The target is an antirestriction protein from Legionella, or possibly one domain of it.

Target sequence: MNRDRVIYKQLVLEKNRLNFLPKHVKRHVIQFENIIYYFAQSMCYQYSGGYWNFYELSNEGFFLAPALELPLEMFVDGNGFNGFVSAEALGVIVTLFSLNGISGQQDDDFLIDKYYALRDFALQHPERDLILLAID

The site is mostly helical, with nonpolar side chains lying among polar and charged ones. The binder is a 92-residue minibinder.

Starting sequence: HGNTPEDIITRKLQKYMAELGLDPHGYFAKPILAMEVEELEELVESAEEWVEYIKKNAEKAKKRFDPDEMIEGTNKSIKAIKYLIELKKKYL

Backbone model:
């Protein structure tokens, strides 16, 4: 990654939460919500539901993160990742898995663009080494 | 807040979602309540295509997630949205 512009996150205010998923995943809202809950539950035993913070990125990407206290232990079965991450990093990881997971049915370029927009944010994140290991 | 058609729809949908094991007060429930029937029908169509994709590609899907669990969860959401479509047609 070159020394590109810093990608900023913006917390989505309560009044703007209604349109967040339709804006970013269009008609794939149902499958996106189901898959992100699935990954959160399967990869983090401490997750048992609850509130999620929504984040817009300055490069038009997005992610969701559970409102949980640090540290969170993640286990990714497919690559053997086991580590402790912030709730924000957990959210980035499970959002990346979710976008990848739903993008295969019709090769939707829009979802692929969202995946790489979030991956660019992950590369600038303080926990980037852990995030990259988890999604490898 | 009382007994407007929208209030009736909300309470009935929330009850049905809870019976299905879905979170009736989560962020998913609020966006779909605000949608028009045509948008909801597009969501259902997309989710049904997703379920059929998983069924036809189960070996590939197993590398990423449990296909049976994903189909089951998606079908519950489809049932909730189809019920919402019926409610909107009945009360609105």
């Amino acid at each position: 990654m070159n020394r590109d512009r810093v990608i900023y996150k913006q917390l989505v205010l309560e009044k703007n939460r209604l349109n967040f998923l339709p804006k970013h995943v269009k008609r794939h809202v149902i499958q996106f919500e189901n898959i992100i809950y699935y990954f959160a539950q399967s990869m983090c035993y401490q997750y048992s539901g609850g509130y999620w913070n929504f984040y817009e990125l300055s490069n038009e990407g997005f992610f969701l993160a559970p409102a949980l206290e640090l540290p969170l232990e993640m286990f990714v079965d497919g690559n053997g990742f086991n580590g402790f991450v912030s709730a924000e990093a957990l959210g980035v990881i499970v959002t990346l898995f979710s976008l990848n997971g739903i993008s295969g049915q019709q090769d939707d370029d829009f979802l692929i663009d969202k995946y790489y927009a979030l991956r660019d944010f992950a590369l600038q994140h303080p926990e980037r080494d852990l995030i990259l290991l988890a999604i490898d | 807040h009382g007994n407007t058609p929208e209030d009736i729809i909300t309470r009935k949908l929330q009850k049905y979602m809870a019976e299905l094991g879905l979170d009736p007060h989560g962020y998913f429930a609020k966006p779909i309540l605000a949608m028009e029937v045509e948008e909801l029908e597009e969501l259902v169509e997309s989710a049904e295509e997703w379920v059929e994709y998983i069924k036809k590609n189960a070996e590939k899907a197993k590398k990423r997630f449990d296909p049976d669990e994903m189909i089951e969860g998606t079908n519950k959401s489809i049932k909730a949205i189809k019920y919402l479509i019926e409610l909107k047609k009945k009360y609105l």

At the outset, binder helix 2 lies against target L18, L21 and E33, helix 3 runs past target R27, I30, Q31 and Q105, and helix 5 and the loop before it cover target N34, I35 and Y38. All structures and outcomes here are computed, and none has been checked by experiment. Each candidate is one edit to the working design, the best so far, and is compared with it.

Does the D66Y candidate outperform the starting design in predicted binding?

Result: No, it underperforms. Binder D66 sits in a loop, resting against target Y38 and hydrogen bonding to it through the backbone. Tyrosine finds no lasting partner, and binder F65 loses target I35. The larger side chain may unsettle the loop, which new contacts elsewhere do not make up for.

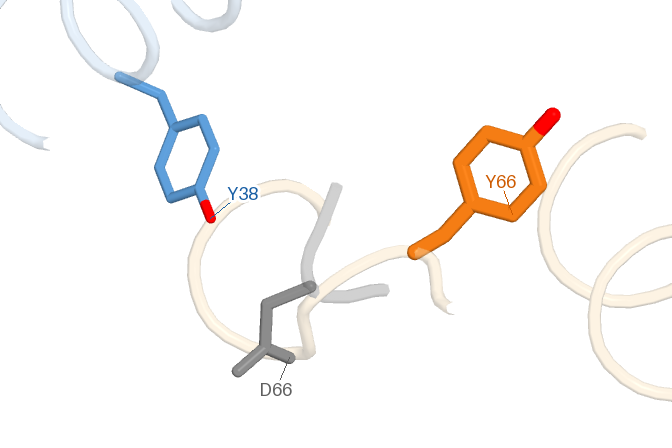
D66Y beside target Y38, with the old side chain in gray, the new one in orange and the target in blue. In every panel, a dashed line is a polar contact in that particular model; the description keeps to bonds found in a majority of the models.

Quick check on F28R: predicted gain, loss, or wash?

Result: Wash. In binder helix 2, F28 touches target V29, I30 and E33. Arginine keeps only E33 but adds a backbone hydrogen bond to it, which may offset the lost nonpolar contact. F28 stays.

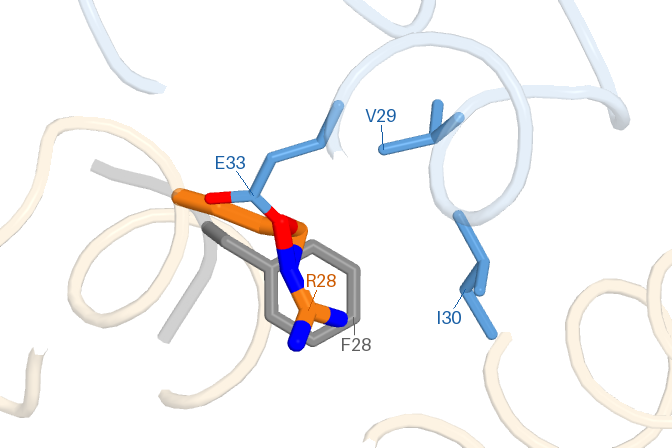
F28R with target V29, I30 and E33.

Is the Y53Q candidate predicted to bind the target more strongly?

Result: Yes, it appears to, and it becomes the working design. Tyrosine and glutamine both lie against target Q105 from binder helix 3, so the local contact does not explain the gain. Farther off, binder F28 trades target V29 and I30 for L21, I36 and Y37, while binder Y27 leaves target F54.

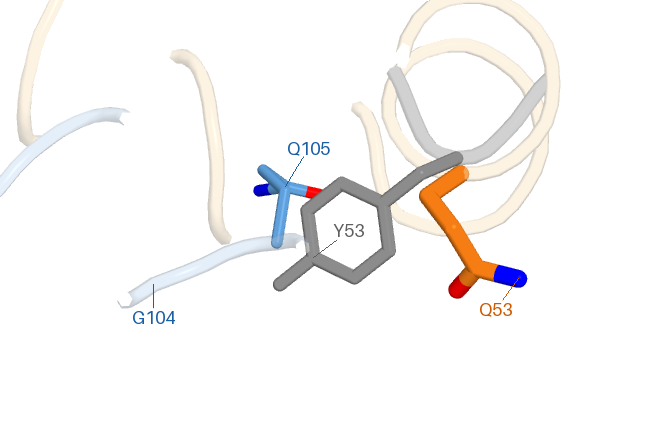
Y53Q with target G104 and Q105.

Does W50T outperform the working design in modelled binding?

Result: No, it underperforms by a wide margin. From binder helix 3, W50 spans target Q31, I35, Q105 and Q106. Threonine hydrogen bonds to Q31 and Q106 but no longer reaches I35 or Q105. The new bonds seem a poor substitute for the broad surface of the indole ring.

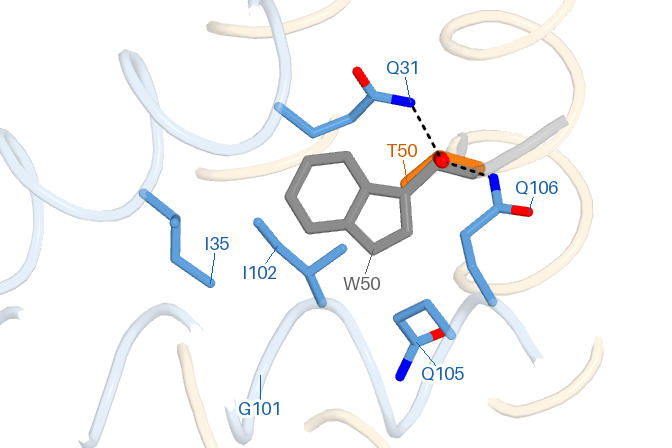
W50T among target Q31, I35, Q105 and Q106.

Is W50S a gain, a loss, or a wash in the predictions?

Result: A large loss. Of the tryptophan's target partners, serine retains only Q31, and binder Q53 also comes away from target Q105. Both small polar replacements fare badly, suggesting that this position needs bulk to bridge the target helices.

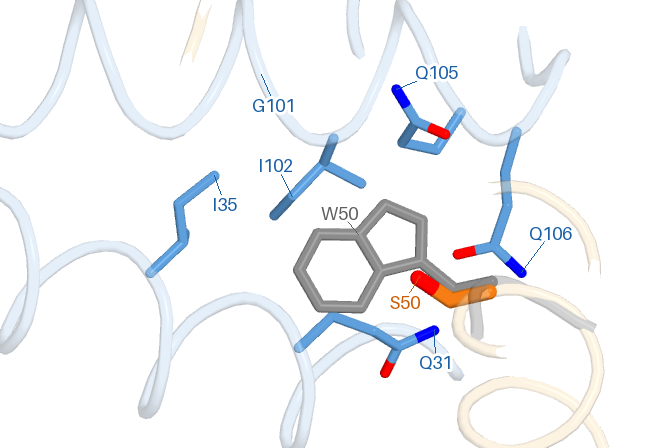
W50S among target Q31, I35, Q105 and Q106.

Is A47F expected to strengthen binding?

Result: No, predicted binding is far weaker. In binder helix 3, A47 sets its methyl group against target I30. With phenylalanine, the binder cannot be placed reliably on the target, so its new contacts are unknown. A likely reason is that the ring has no room where the two proteins approach so closely.

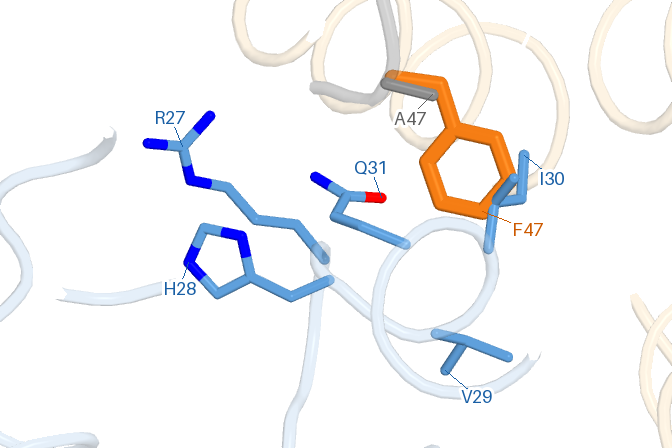
A47F laid onto the earlier design's pose, beside target R27 through Q31.

Does the R64L candidate beat the working design at predicted binding?

Result: No, they perform alike. In the working design, R64 of binder helix 4 only grazes target F39, N100, G101 and G104. Leucine brushes the same patch apart from G104, so the positive charge seems to contribute little.

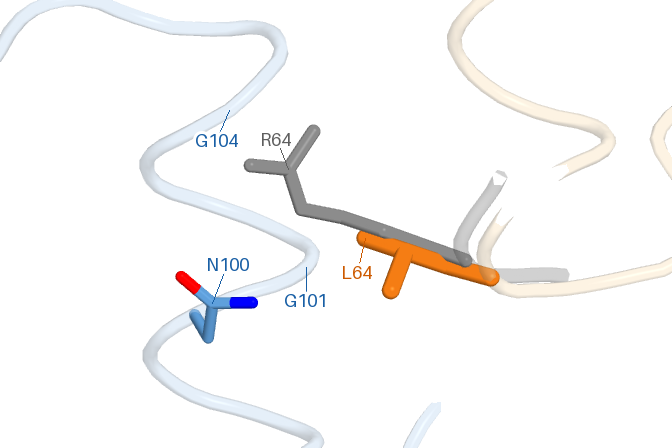
R64L with target N100, G101 and G104.

What is the forecast for N57Y: gain, loss, or wash?

Result: Wash. This binder loop position makes only glancing contact with target Q105, whether it holds asparagine or tyrosine. Elsewhere, binder Y27 gains contacts while binder F28 and W50 lose some, with no clear net effect.

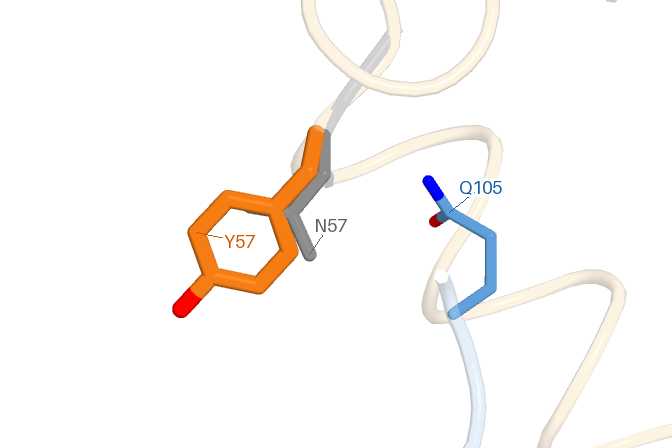
N57Y beside target Q105.

Is the A61H candidate predicted to bind more tightly?

Result: No, it appears to bind more weakly. A61 in binder helix 4 just reaches target Q105, whereas histidine holds no consistent contact. Binder S46 and W50 lose contacts with target Q106, and the salt bridge from binder E49 to target R27 disappears. The larger residue may act indirectly, by shifting how helix 3 sits.

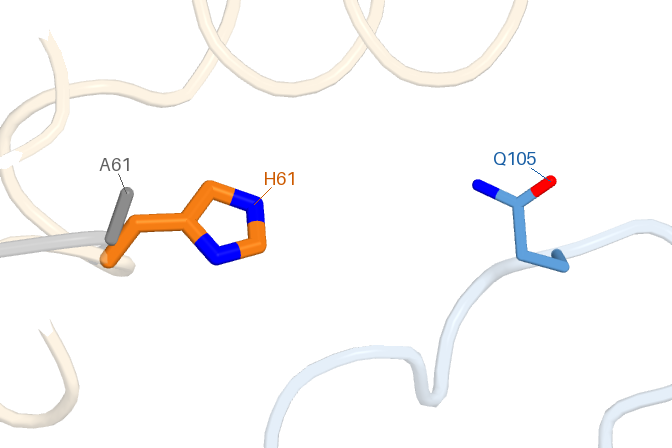
A61H beside target Q105.

Does S46G outperform the working design in computed binding?

Result: No, it underperforms. S46 in binder helix 3 centres a hydrogen bond network with target R27, H28, Q31 and Q106. Glycine keeps only the backbone bonds to Q31 and Q106. The missing hydroxyl probably accounts for the loss, and glycine's flexibility may also loosen the helix.

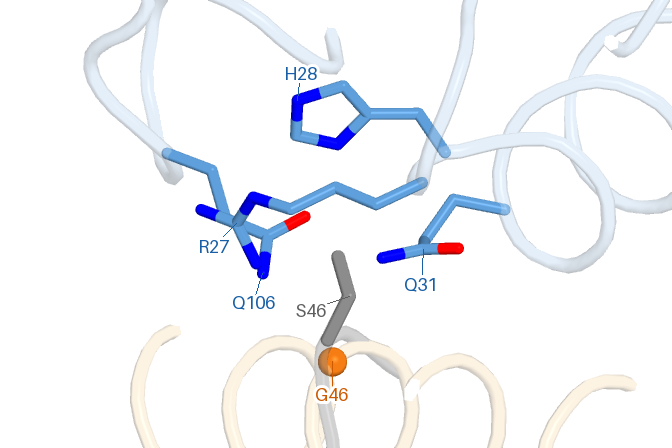
S46G with target R27, H28, Q31 and Q106.

Quick check on P31A: modelled gain, loss, or wash?

Result: Gain, and the edit joins Y53Q in the working design. P31 in binder helix 2 leans on target L18 and P22, while alanine only skims L18. However, nearby binder Y27 now settles against L18 and hydrogen bonds to the target backbone at L18 and L21, as binder F28 leaves target L21, I36 and Y37. Proline constrains a helix and lacks a backbone NH, so replacing it plausibly lets Y27 seat better.

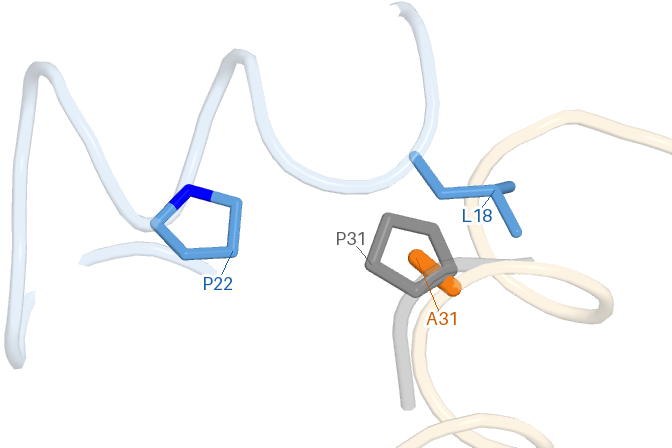
P31A with target L18 and P22.

Is V44R predicted to give stronger binding?

Result: No, it appears comparable. V44 in binder helix 3 is at the fringe of target I30, and so is the arginine that replaces it. The added length and charge find no new partner.

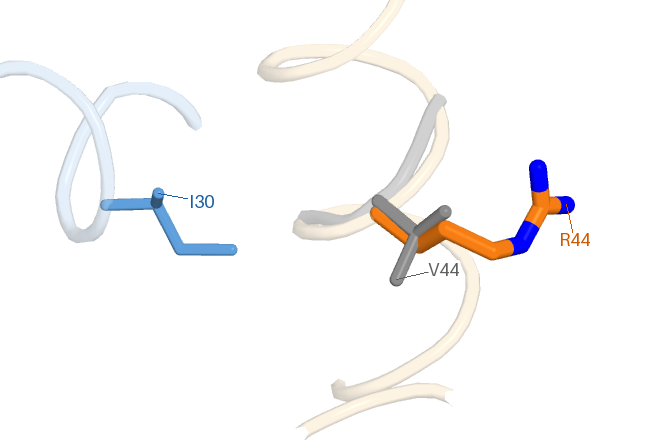
V44R beside target I30.

Does the R64M candidate improve on the working design's predicted binding?

Result: No, they perform alike. Methionine fits more snugly against target N100 and G101 than arginine does, but binder F65 loses its contact with G101. One contact may simply be standing in for another.

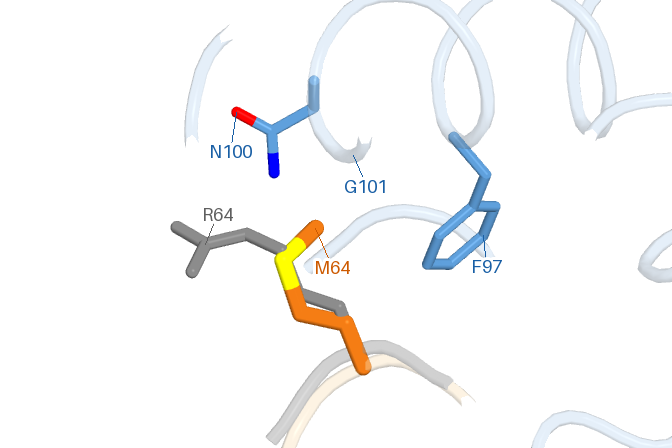
R64M with target F97, N100 and G101.

Is I81M computed to be a gain, a loss, or a wash?

Result: Wash. Isoleucine and methionine both meet target I30 from binder helix 5. This contact seems to accept either a branched or a flexible nonpolar side chain of similar size.

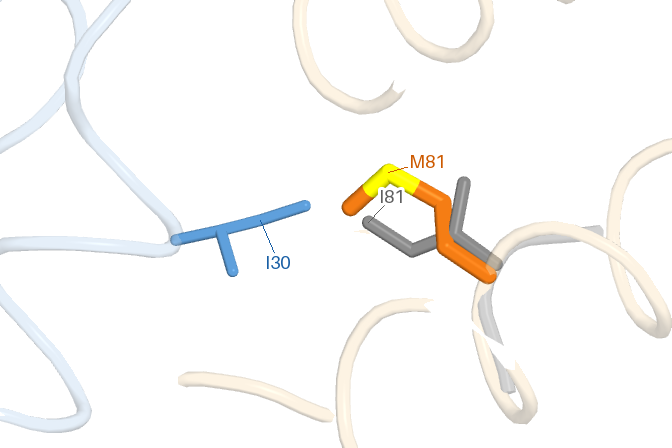
I81M beside target I30.

Is the A31W candidate expected to bind the target more strongly?

Result: No, it appears to bind more weakly. Where alanine hardly reaches target L18, tryptophan presses on target P22 and V29. Yet binder Y27 loses its hydrogen bond to the backbone of target L21, and binder L43 parts from target R27 and V29. The ring probably makes its own contacts at its neighbours' expense.

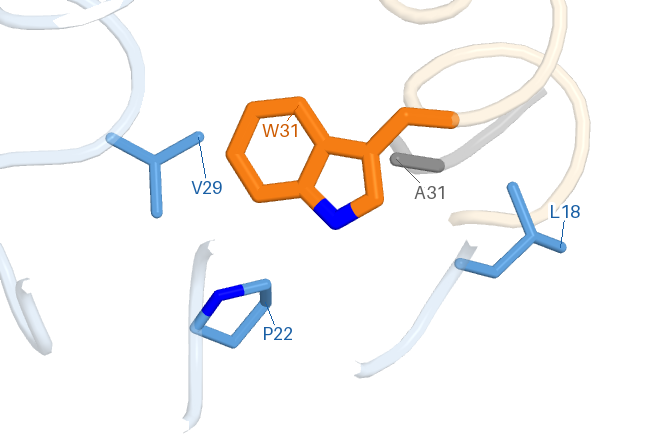
A31W with target L18, P22 and V29.

Does A34K outdo the working design in modelled binding?

Result: No, they perform alike. A34 in binder helix 2 makes faint contact with target L18, and lysine makes fuller contact, presumably through its hydrocarbon stem. That extra packing brings no clear benefit.

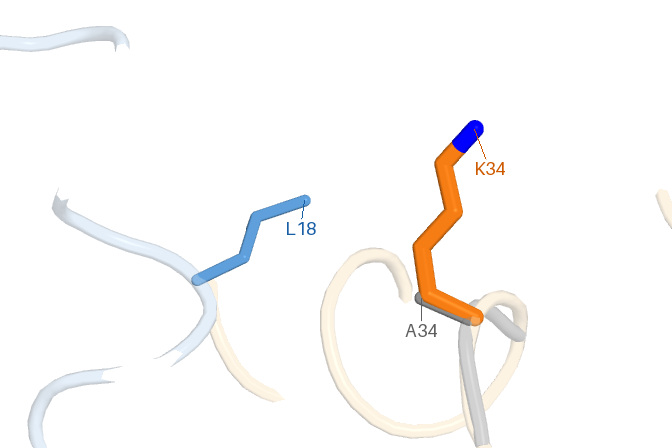
A34K beside target L18.

Quick check on R64T: predicted gain, loss, or wash?

Result: Wash. Arginine lightly touches target F39, N100 and G101, and threonine does the same with F39 and G101 alone. Since leucine and methionine are also neutral here, binder position 64 looks tolerant of changes in size and charge.

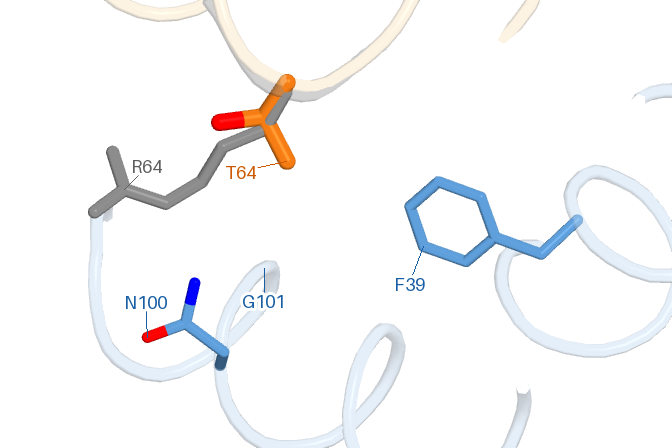
R64T with target F39, N100 and G101.

The best design overall carries P31A and Y53Q. It ranks far above the start in predicted binding, and its interface is modelled with confidence.

Final sequence: HGNTPEDIITRKLQKYMAELGLDPHGYFAKAILAMEVEELEELVESAEEWVEQIKKNAEKAKKRFDPDEMIEGTNKSIKAIKYLIELKKKYL

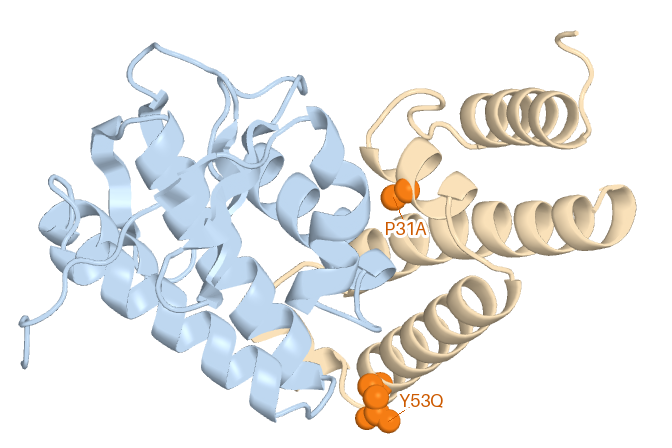
The whole final complex, with the target in pale blue, the binder in pale orange and the side chains from P31A and Y53Q as orange spheres.

The predictions favor a binder anchored by helix 3. It needs a large side chain such as W50 to span target Q31, I35, Q105 and Q106, a small hydrogen bonding one such as S46 among target R27, Q31 and Q106, and a compact A47 against target I30. Binder E49 adds a salt bridge to target R27, and glutamine is preferred to tyrosine at binder position 53, for reasons the contacts leave open.

In binder helix 2, the models favor alanine over proline or tryptophan at position 31, apparently so that Y27 can hydrogen bond to the target backbone at R17, L18 and L21. Across the site, binder F65, D66 and M70 gather around target Y38, with aspartate preferred to tyrosine at position 66. Binder positions 28, 34, 44, 57, 64 and 81 accept the replacements tried without improving. The edits to avoid are those that shrink binder W50, strip the hydroxyl from S46, or put bulky rings at binder positions 31, 47, 61 or 66.